# Shaping a minibinder for a DUF4145 protein

The target is a bacterial DUF4145 domain-containing protein, possibly just one domain of it. Its binding site is a helical surface that mixes hydrophobic and charged side chains.

Target sequence: MTPFETILNGIESASAHENAVIGAIAMLGWGERILENWNGARGEKPTKSKREGFRLLALHRQGAKGDPSFNACRETCRELVYHHNLILDEPTHVASLERLRMAKMVAKHLCLFVQGKIEEDRLGDFCCSSRPVRTHTRKEDR

The starting minibinder, 66 residues long: MSAFDELLRLIKKRDPEAVIEFLRENFGDSESLKDLEFLLRRHKNFPSKELEKFAKMIWEFLRESR

Predicted complex (target, then binder):
């Protein structure tokens, strides 16, 4: 769906936001793009549902229930929500920008984890350029 | 001088406490390091292919903090 390089660039550029609230919303959005890629790589249509008020947590649960399971990032996903909520609850807090820097670290961790797991589980290459048309089924030797 | 290379070596050993201690020696016992400890403890299951990028993001985060 969204290339991981695009997601990483989006996460990195969030520090240019006018305030931490806009950045926190962006981090949650990038987290959703990461998990859409996982579910899509497994052949699932990414859910539109919310869990505990967050689509991110519903996307994670969808991945965690699948085969192969994506349960390993449960705490990381919840930490992203935690930092998002912390920033939104106290938008003028003196530490808001440092909280955003930490939210970016959590989002980057999730991105690299998911990208690497997709490649390890051989669910597909999200980072590779287009390749010549294969002569066999889409499930192939490369 | 290859402090980053030592960080990467320790991260590849998947020993988060050794990584935390090395970072404390190099950056001090800062609030930034304390905030990172939960991520560092989760790298035990991190994909091997991405460990260098993980090490770089940790290094850069701590350098930017001070």
């Amino acid at each position: 769906m969204t290339p991981f390089e695009t997601i990483l660039n989006g996460i990195e550029s969030a520090s240019a936001h006018e305030n931490a609230v806009i950045g926190a919303i962006a981090m949650l959005g990038w987290g959703e793009r990461i998990l859409e890629n996982w579910n899509g790589a497994r052949g699932e249509k990414p859910t539109k549902s919310k869990r505990e008020g967050f689509r991110l947590l519903a996307l994670h649960r969808q991945g965690a229930k699948g085969d192969p399971s994506f349960n390993a990032c449960r705490e990381t996903c919840r930490e992203l929500v935690y930092h998002h909520n912390l920033i939104l609850d106290e938008p003028t807090h003196v530490a808001s920008l440092e909280r955003l820097r930490m939210a970016k670290m959590v989002a980057k961790h999730l991105c690299l984890f998911v990208q690497g797991k997709i490649e390890e589980d051989r669910l597909g290459d999200f980072c590779c350029s287009s390749r010549p048309v294969r002569t066999h089924t889409r499930k192939e030797d490369r | 001088m290859s402090a980053f290379d030592e960080l990467l070596r320790l991260i590849k050993k998947r020993d988060p406490e050794a990584v935390i201690e090395f970072l404390r020696e190099n950056f001090g016992d800062s609030e930034s390091l304390k905030d990172l400890e939960f991520l560092l403890r989760r790298h035990k299951n991190f994909p091997s292919k991405e460990l260098e990028k993980f090490a770089k993001m940790i290094w850069e985060f701590l350098r930017e903090s001070r």

The binder's third and fourth helices, and the loop between them, cover target Met102, Met105, Val106, His109, Leu112 and Phe113. Target Glu75, Glu79, Glu98, Arg101 and Glu119 add charge around this strip.

All structures and outcomes here are computed predictions, not measurements, and real binding may differ. Each design makes swaps in the current lead, the best binder so far.

## Asp35Met/Phe46Val/Pro47Leu/Lys49His

What happens when two loop residues change along with both flanking helices? The design ranks far worse, with no reliable placement on the target. Binder Phe46 and Pro47 normally share target Phe113, so disturbing the loop is one possible cause.

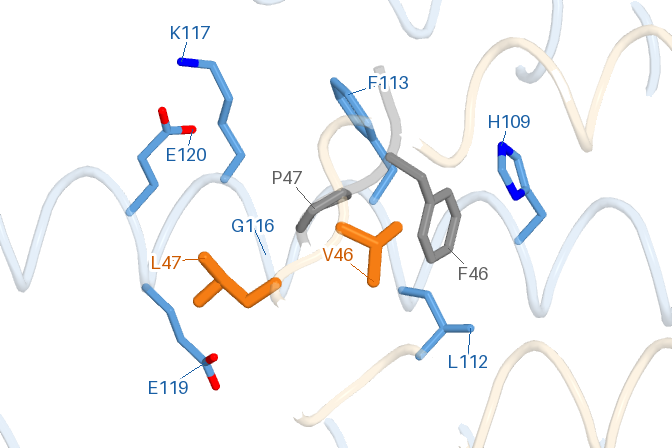
Pro47Leu and Phe46Val near target His109 and Phe113, with old side chains gray, new ones orange and target residues blue. Dashes in these pictures mark polar contacts in a single prediction; some don't hold up in repeat predictions, and the text doesn't count them.

## Asp35Val/Lys49Arg/Glu50His/Met57Arg

How does a more positive face fare? A large loss is predicted, and the binding mode becomes uncertain. Binder Met57 lies against target Met105, Lys108 and His109, where arginine might meet repulsion, though any of these swaps could contribute.

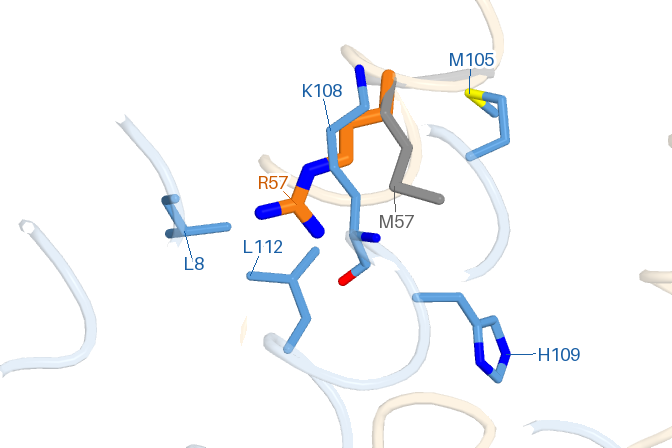
Met57Arg, overlaid on the earlier pose, near target Met105, Lys108 and His109.

## Met57Trp

What does tryptophan do at position 57? It is expected to hurt. The ring keeps target Met105 and Lys108, trades His109 for Leu8 and Leu112, and hydrogen-bonds to target Glu12. Meanwhile, binder Phe38 leaves target Met102 and Val106, so the bulk may alter how the binder sits.

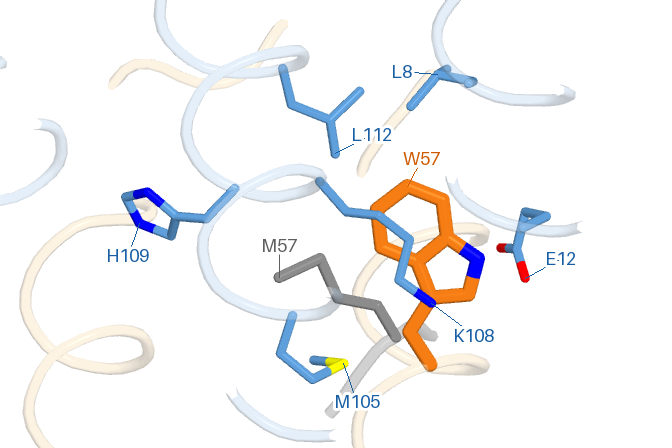
Met57Trp among target Leu8, Glu12, Met105 and Lys108.

## Asp35Ser/Arg42Met/Glu50Arg/Glu64Gly

What if several charged positions change together? This is predicted to destabilize the complex. Binder Arg50 gains a salt bridge to target Glu119, but the bridges from binder Arg42 to target Glu75 and from binder Glu64 to target Arg101 disappear. Those losses may outweigh the gain.

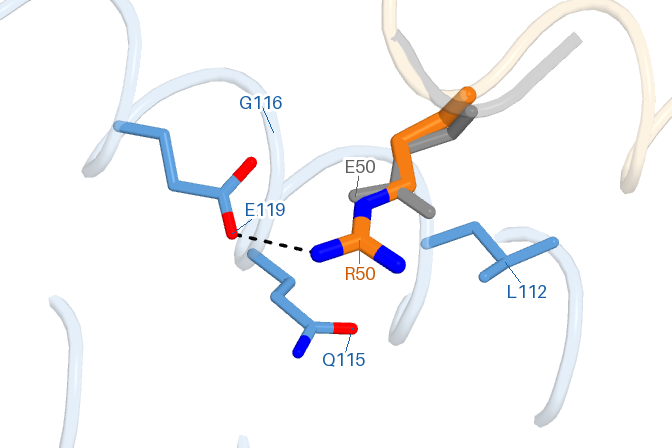
Glu50Arg beside target Leu112, Gln115 and Glu119.

## Leu39Ala/Phe46Thr/Phe54Asn/Met57Asn

How do smaller or more polar side chains fare in the middle? They rank far worse, and no convincing complex emerges. All four original residues touch target His109, so the swaps probably strip away its hydrophobic surroundings.

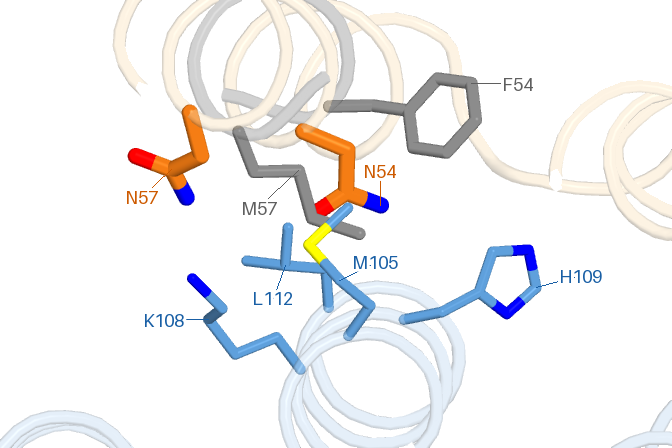
Met57Asn and Phe54Asn, overlaid on the earlier pose, near target Met105 and His109.

## Lys49Arg

Does exchanging one positive residue for another matter? The swap is predicted to be neutral and is not kept. Lysine and arginine both only graze target Glu119.

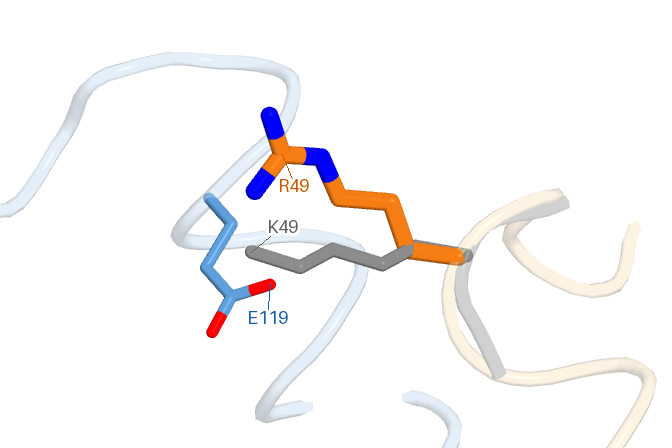
Lys49Arg near target Glu119.

## Asp35Thr/Pro47Lys/Glu50Lys/Phe61Ile

What comes of editing both ends of the interface? The result is a large predicted loss. The binder shifts, with its Thr35 hydrogen-bonding to target His83 and its Lys50 pairing with target Glu119. However, position 47 gives up target Phe113, Gly116 and Lys117, while position 61 loses target Met102 and a backbone hydrogen bond to target Arg101. The new polar contacts apparently cannot compensate.

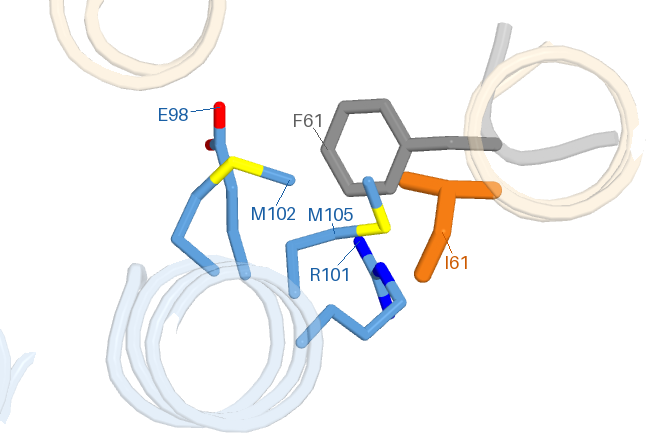
Phe61Ile beside target Arg101, Met102 and Met105.

## Phe61Leu

What does leucine do in place of Phe61? It is predicted to be strongly deleterious, leaving no dependable pose. The original ring spans target Arg101, Met102 and Met105. Leucine is also hydrophobic, which suggests that the ring's size and flat shape matter.

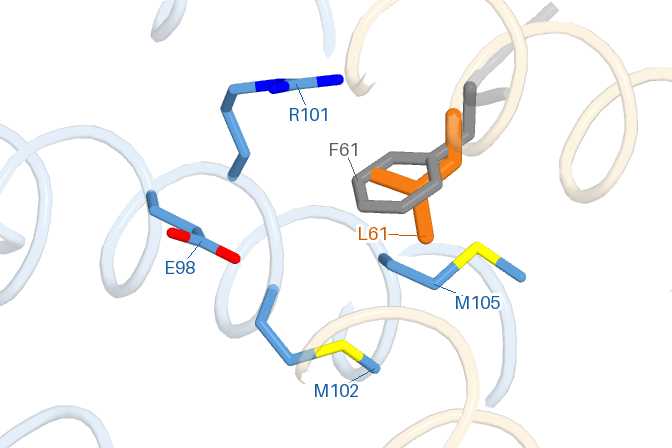
Phe61Leu with target Arg101, Met102 and Met105.

## Pro47Trp

How does the loop respond to tryptophan? The design ranks far worse and cannot be placed with confidence. Binder Pro47 nestles against target Phe113, Gly116 and Lys117. Glycine allows a close approach, which may suit a compact, rigid proline better than a bulky ring.

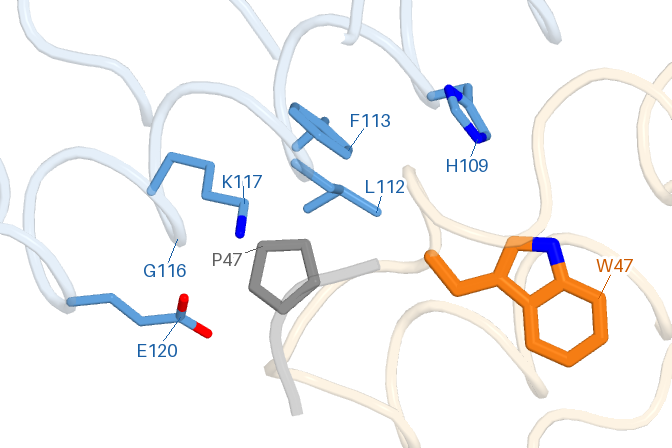
Pro47Trp, overlaid on the earlier pose, near target Phe113, Gly116 and Lys117.

## Asn45Tyr

And tyrosine just before the loop? It is expected to hurt badly, and the pose becomes uncertain. Binder Asn45 only brushes target Phe113 and Lys117, so contacts do not explain this. Asparagine may instead support the turn out of the helix.

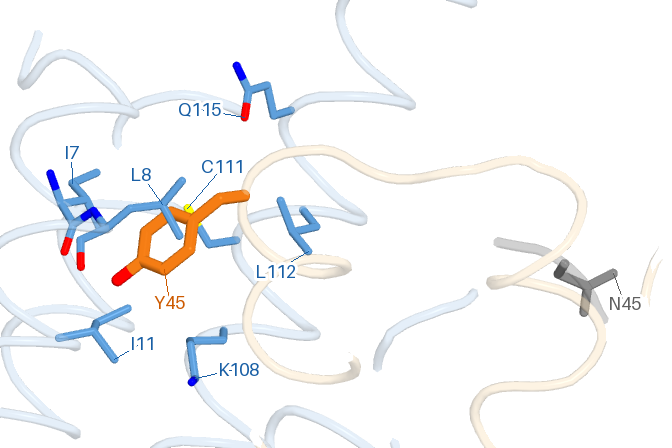
Asn45Tyr, overlaid on the earlier pose, with target Leu8, Lys108 and Leu112.

## Asn45Tyr/Phe46Ile/Pro47Ala/Glu50Val

What if that tyrosine comes with new neighbors? The combination is predicted to destabilize the complex greatly. Binder Tyr45 reaches target Phe113 and Ser130, but binder Ile46 hardly engages the patch that phenylalanine covered, and binder Ala47 loses target Phe113. Looser loop packing is a plausible cause.

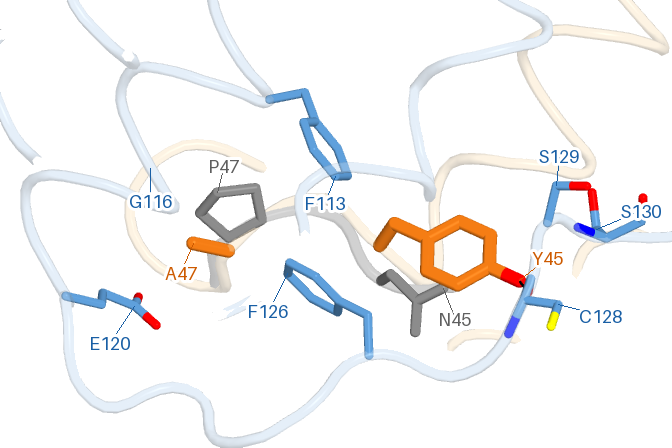
Asn45Tyr and Pro47Ala near target Phe113, Gly116 and Ser130, with the old binder overlaid on the new pose.

## Phe38Ile/Leu39Gln/Phe46Trp/Phe61Ile

What follows from reshaping the hydrophobic face? A large loss is predicted, with no trustworthy pose. Glutamine puts a polar group where binder Leu39 met target Met102, Met105 and His109, and the ring at position 61 is gone. Their separate effects cannot be untangled here.

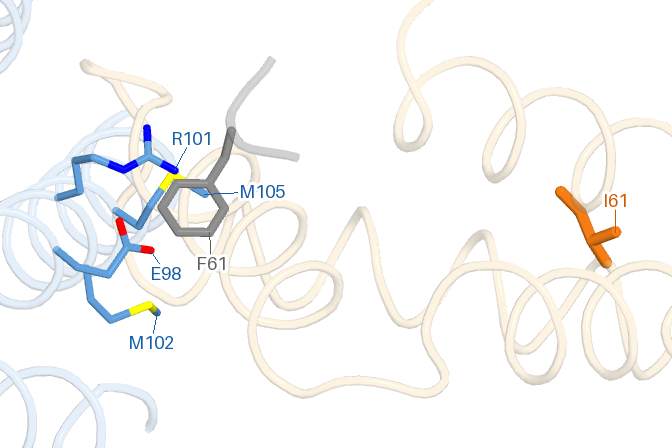
Phe61Ile, overlaid on the earlier pose, near target Arg101, Met102 and Met105.

## Glu25Lys

Does a charge reversal in the second helix register? It ranks about the same and is set aside. Neither residue makes steady contact with the target, although binder Phe38 trades target Met102 and Val106 for Glu75.

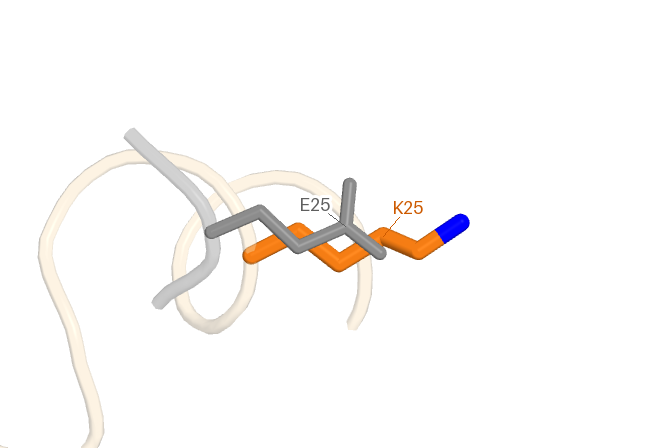
Glu25Lys, with no target residue close enough to draw.

## Glu50Lys

What does the same reversal do at position 50? It is predicted to stabilize the complex, and this design becomes the current lead. The old glutamate sat near the like charge of target Glu119. Lysine forms a salt bridge there, hydrogen-bonds to target Gln115, and rests against target Leu112 and Gly116.

Turning repulsion into attraction probably explains the gain. Earlier designs with lysine or arginine here made the same bridge, but their other swaps seem to have masked its value.

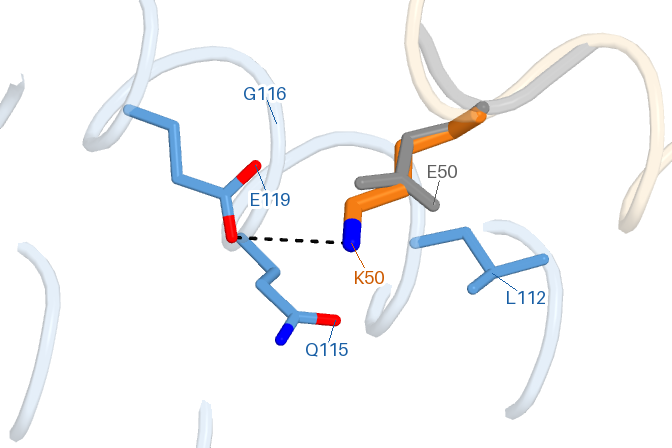
Glu50Lys with target Leu112, Gln115, Gly116 and Glu119.

## Asn45Asp

How does an acid of similar size fare at position 45? It ranks far worse than the current lead. Aspartate merely skims target Phe113, while binder Pro47 loses target Lys117 and binder Phe38 loses target Met102 and Val106. The neutral Glu25Lys design shared those Phe38 losses, so contacts offer little explanation. Again, asparagine may be shaping the turn.

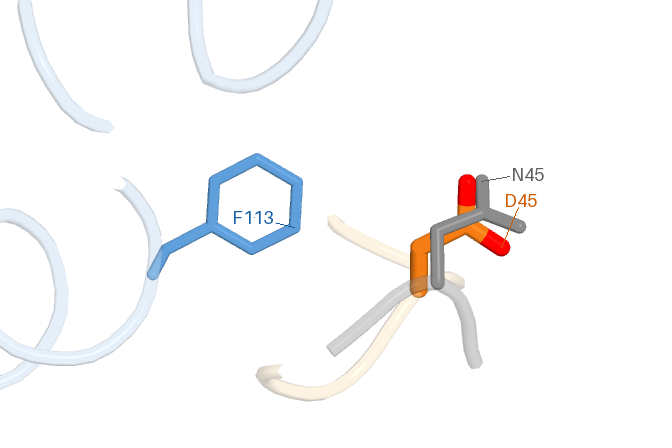
Asn45Asp near target Phe113.

## Phe46Tyr/Lys50Thr/Phe54Arg/Ile58Arg

What about tyrosine in the loop, with threonine and two arginines in the fourth helix? The set is predicted to be strongly deleterious, and its placement is unresolved. Threonine cannot make the salt bridge to target Glu119, and the arginines probably fit poorly beside target Met105 and His109.

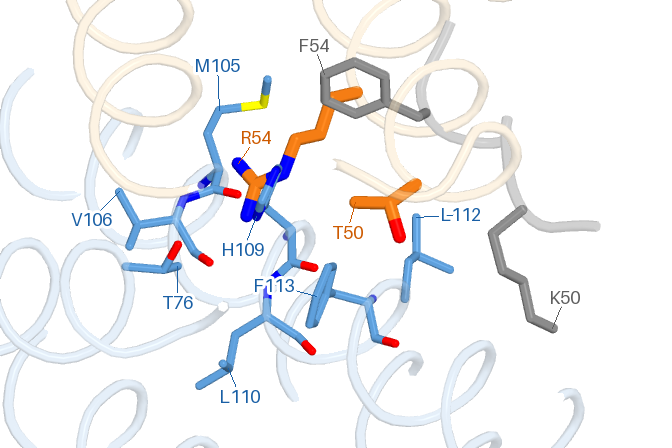
Lys50Thr and Phe54Arg, overlaid on the earlier pose, near target His109 and Leu112.

## Phe38Pro/Ser48Ala/Met57Ile/Ile58Val

What do more compact side chains do on both helices? They bring a predicted gain, and all four join Lys50 in the current lead. Binder Pro38 gives up phenylalanine's packing and only grazes target Glu79. Position 48 loses a backbone hydrogen bond to target Glu120. Binder Ile57 keeps target Met105 and Lys108 but not His109, and position 58 still hardly meets target Met105.

The new contacts appear elsewhere: binder Ser32 hydrogen-bonds to target Glu98, binder Asp35 leans on target Met102, and binder Arg42 forms a salt bridge with target Glu79. Less bulk may let the third helix settle differently, but no single swap can take the credit.

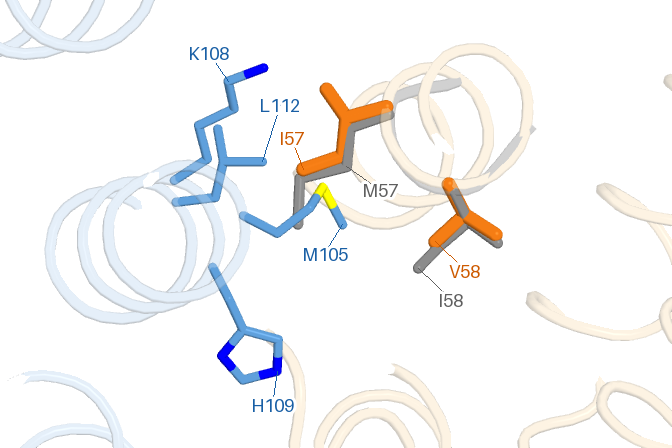
Met57Ile and Ile58Val beside target Met105, Lys108 and His109.

## Leu39Lys

What happens with lysine at position 39? It is expected to hurt severely, and no credible pose remains. Binder Leu39 sits among target Met102, Met105, Val106 and His109, a largely hydrophobic patch where burying a charge is probably costly.

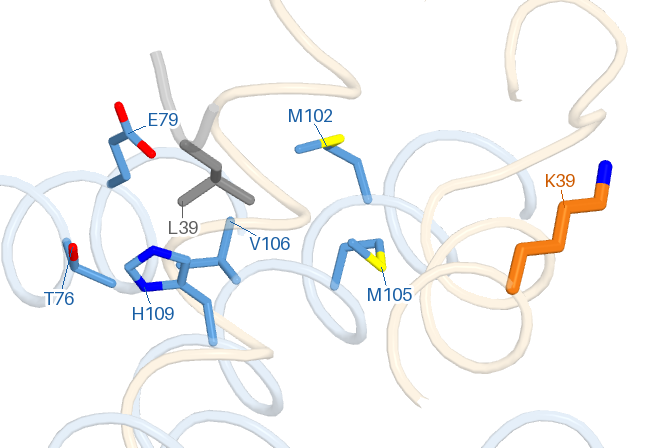
Leu39Lys, overlaid on the earlier pose, among target Met102, Met105, Val106 and His109.

## Pro47Ala/Lys50Tyr/Phe54Lys/Ser65Glu

How do swaps running from the loop to the binder's tail fare? They rank far worse, without a clear binding mode. The design removes the loop proline, the salt bridge to target Glu119 and a ring against target His109, any of which could matter.

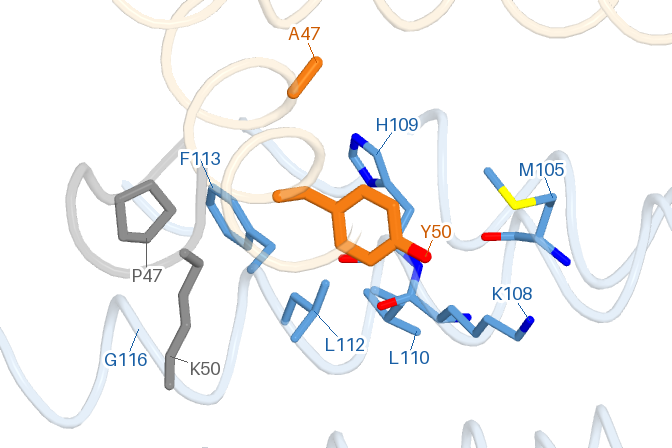
Lys50Tyr and Pro47Ala, overlaid on the earlier pose, near target Leu112, Phe113 and Gly116.

## What this target wants from a binder

The best design overall carries Phe38Pro/Ser48Ala/Glu50Lys/Met57Ile/Ile58Val. It ranks far better than the start, and its interface is predicted with confidence.

Final sequence: MSAFDELLRLIKKRDPEAVIEFLRENFGDSESLKDLEPLLRRHKNFPAKKLEKFAKIVWEFLRESR

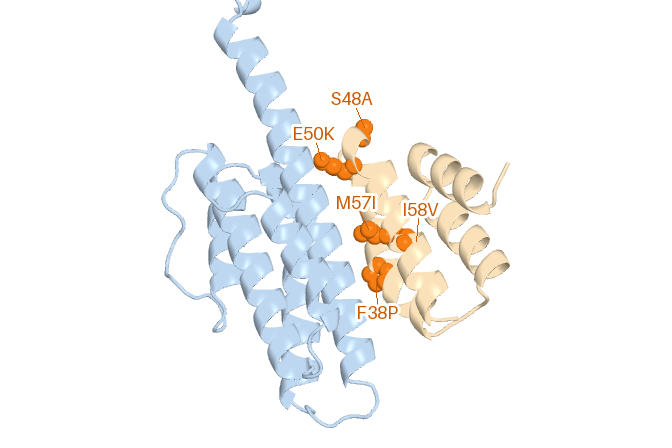
The whole final complex, with the target pale blue, the binder pale orange and side chains that differ from the start as orange spheres.

The predictions favor a hydrophobic center. Binder Leu39 covers target Met102, Met105 and Val106, the rings of binder Phe46 and Phe54 meet target His109, and binder Phe61 spans target Arg101 and both methionines. In the loop, compact Pro47 fits against target Phe113 and Gly116. Single swaps support keeping binder Leu39, Asn45, Pro47 and Phe61, while the case for Phe46 and Phe54 rests on contacts and combined swaps.

Around that center, the predictions favor complementary charges. The clearest is binder Lys50 opposite target Glu119, joined by binder Arg42 at target Glu79 and binder Glu64 at target Arg101. Position 57 appears to suit a medium-sized hydrophobic side chain, and position 38 can do without a ring, at least alongside its companion swaps.

The changes to avoid, by these predictions, are lysine at binder position 39, tryptophan at 47 or 57, an aliphatic replacement for Phe61, and tyrosine or aspartate at 45, despite how lightly that position touches the target.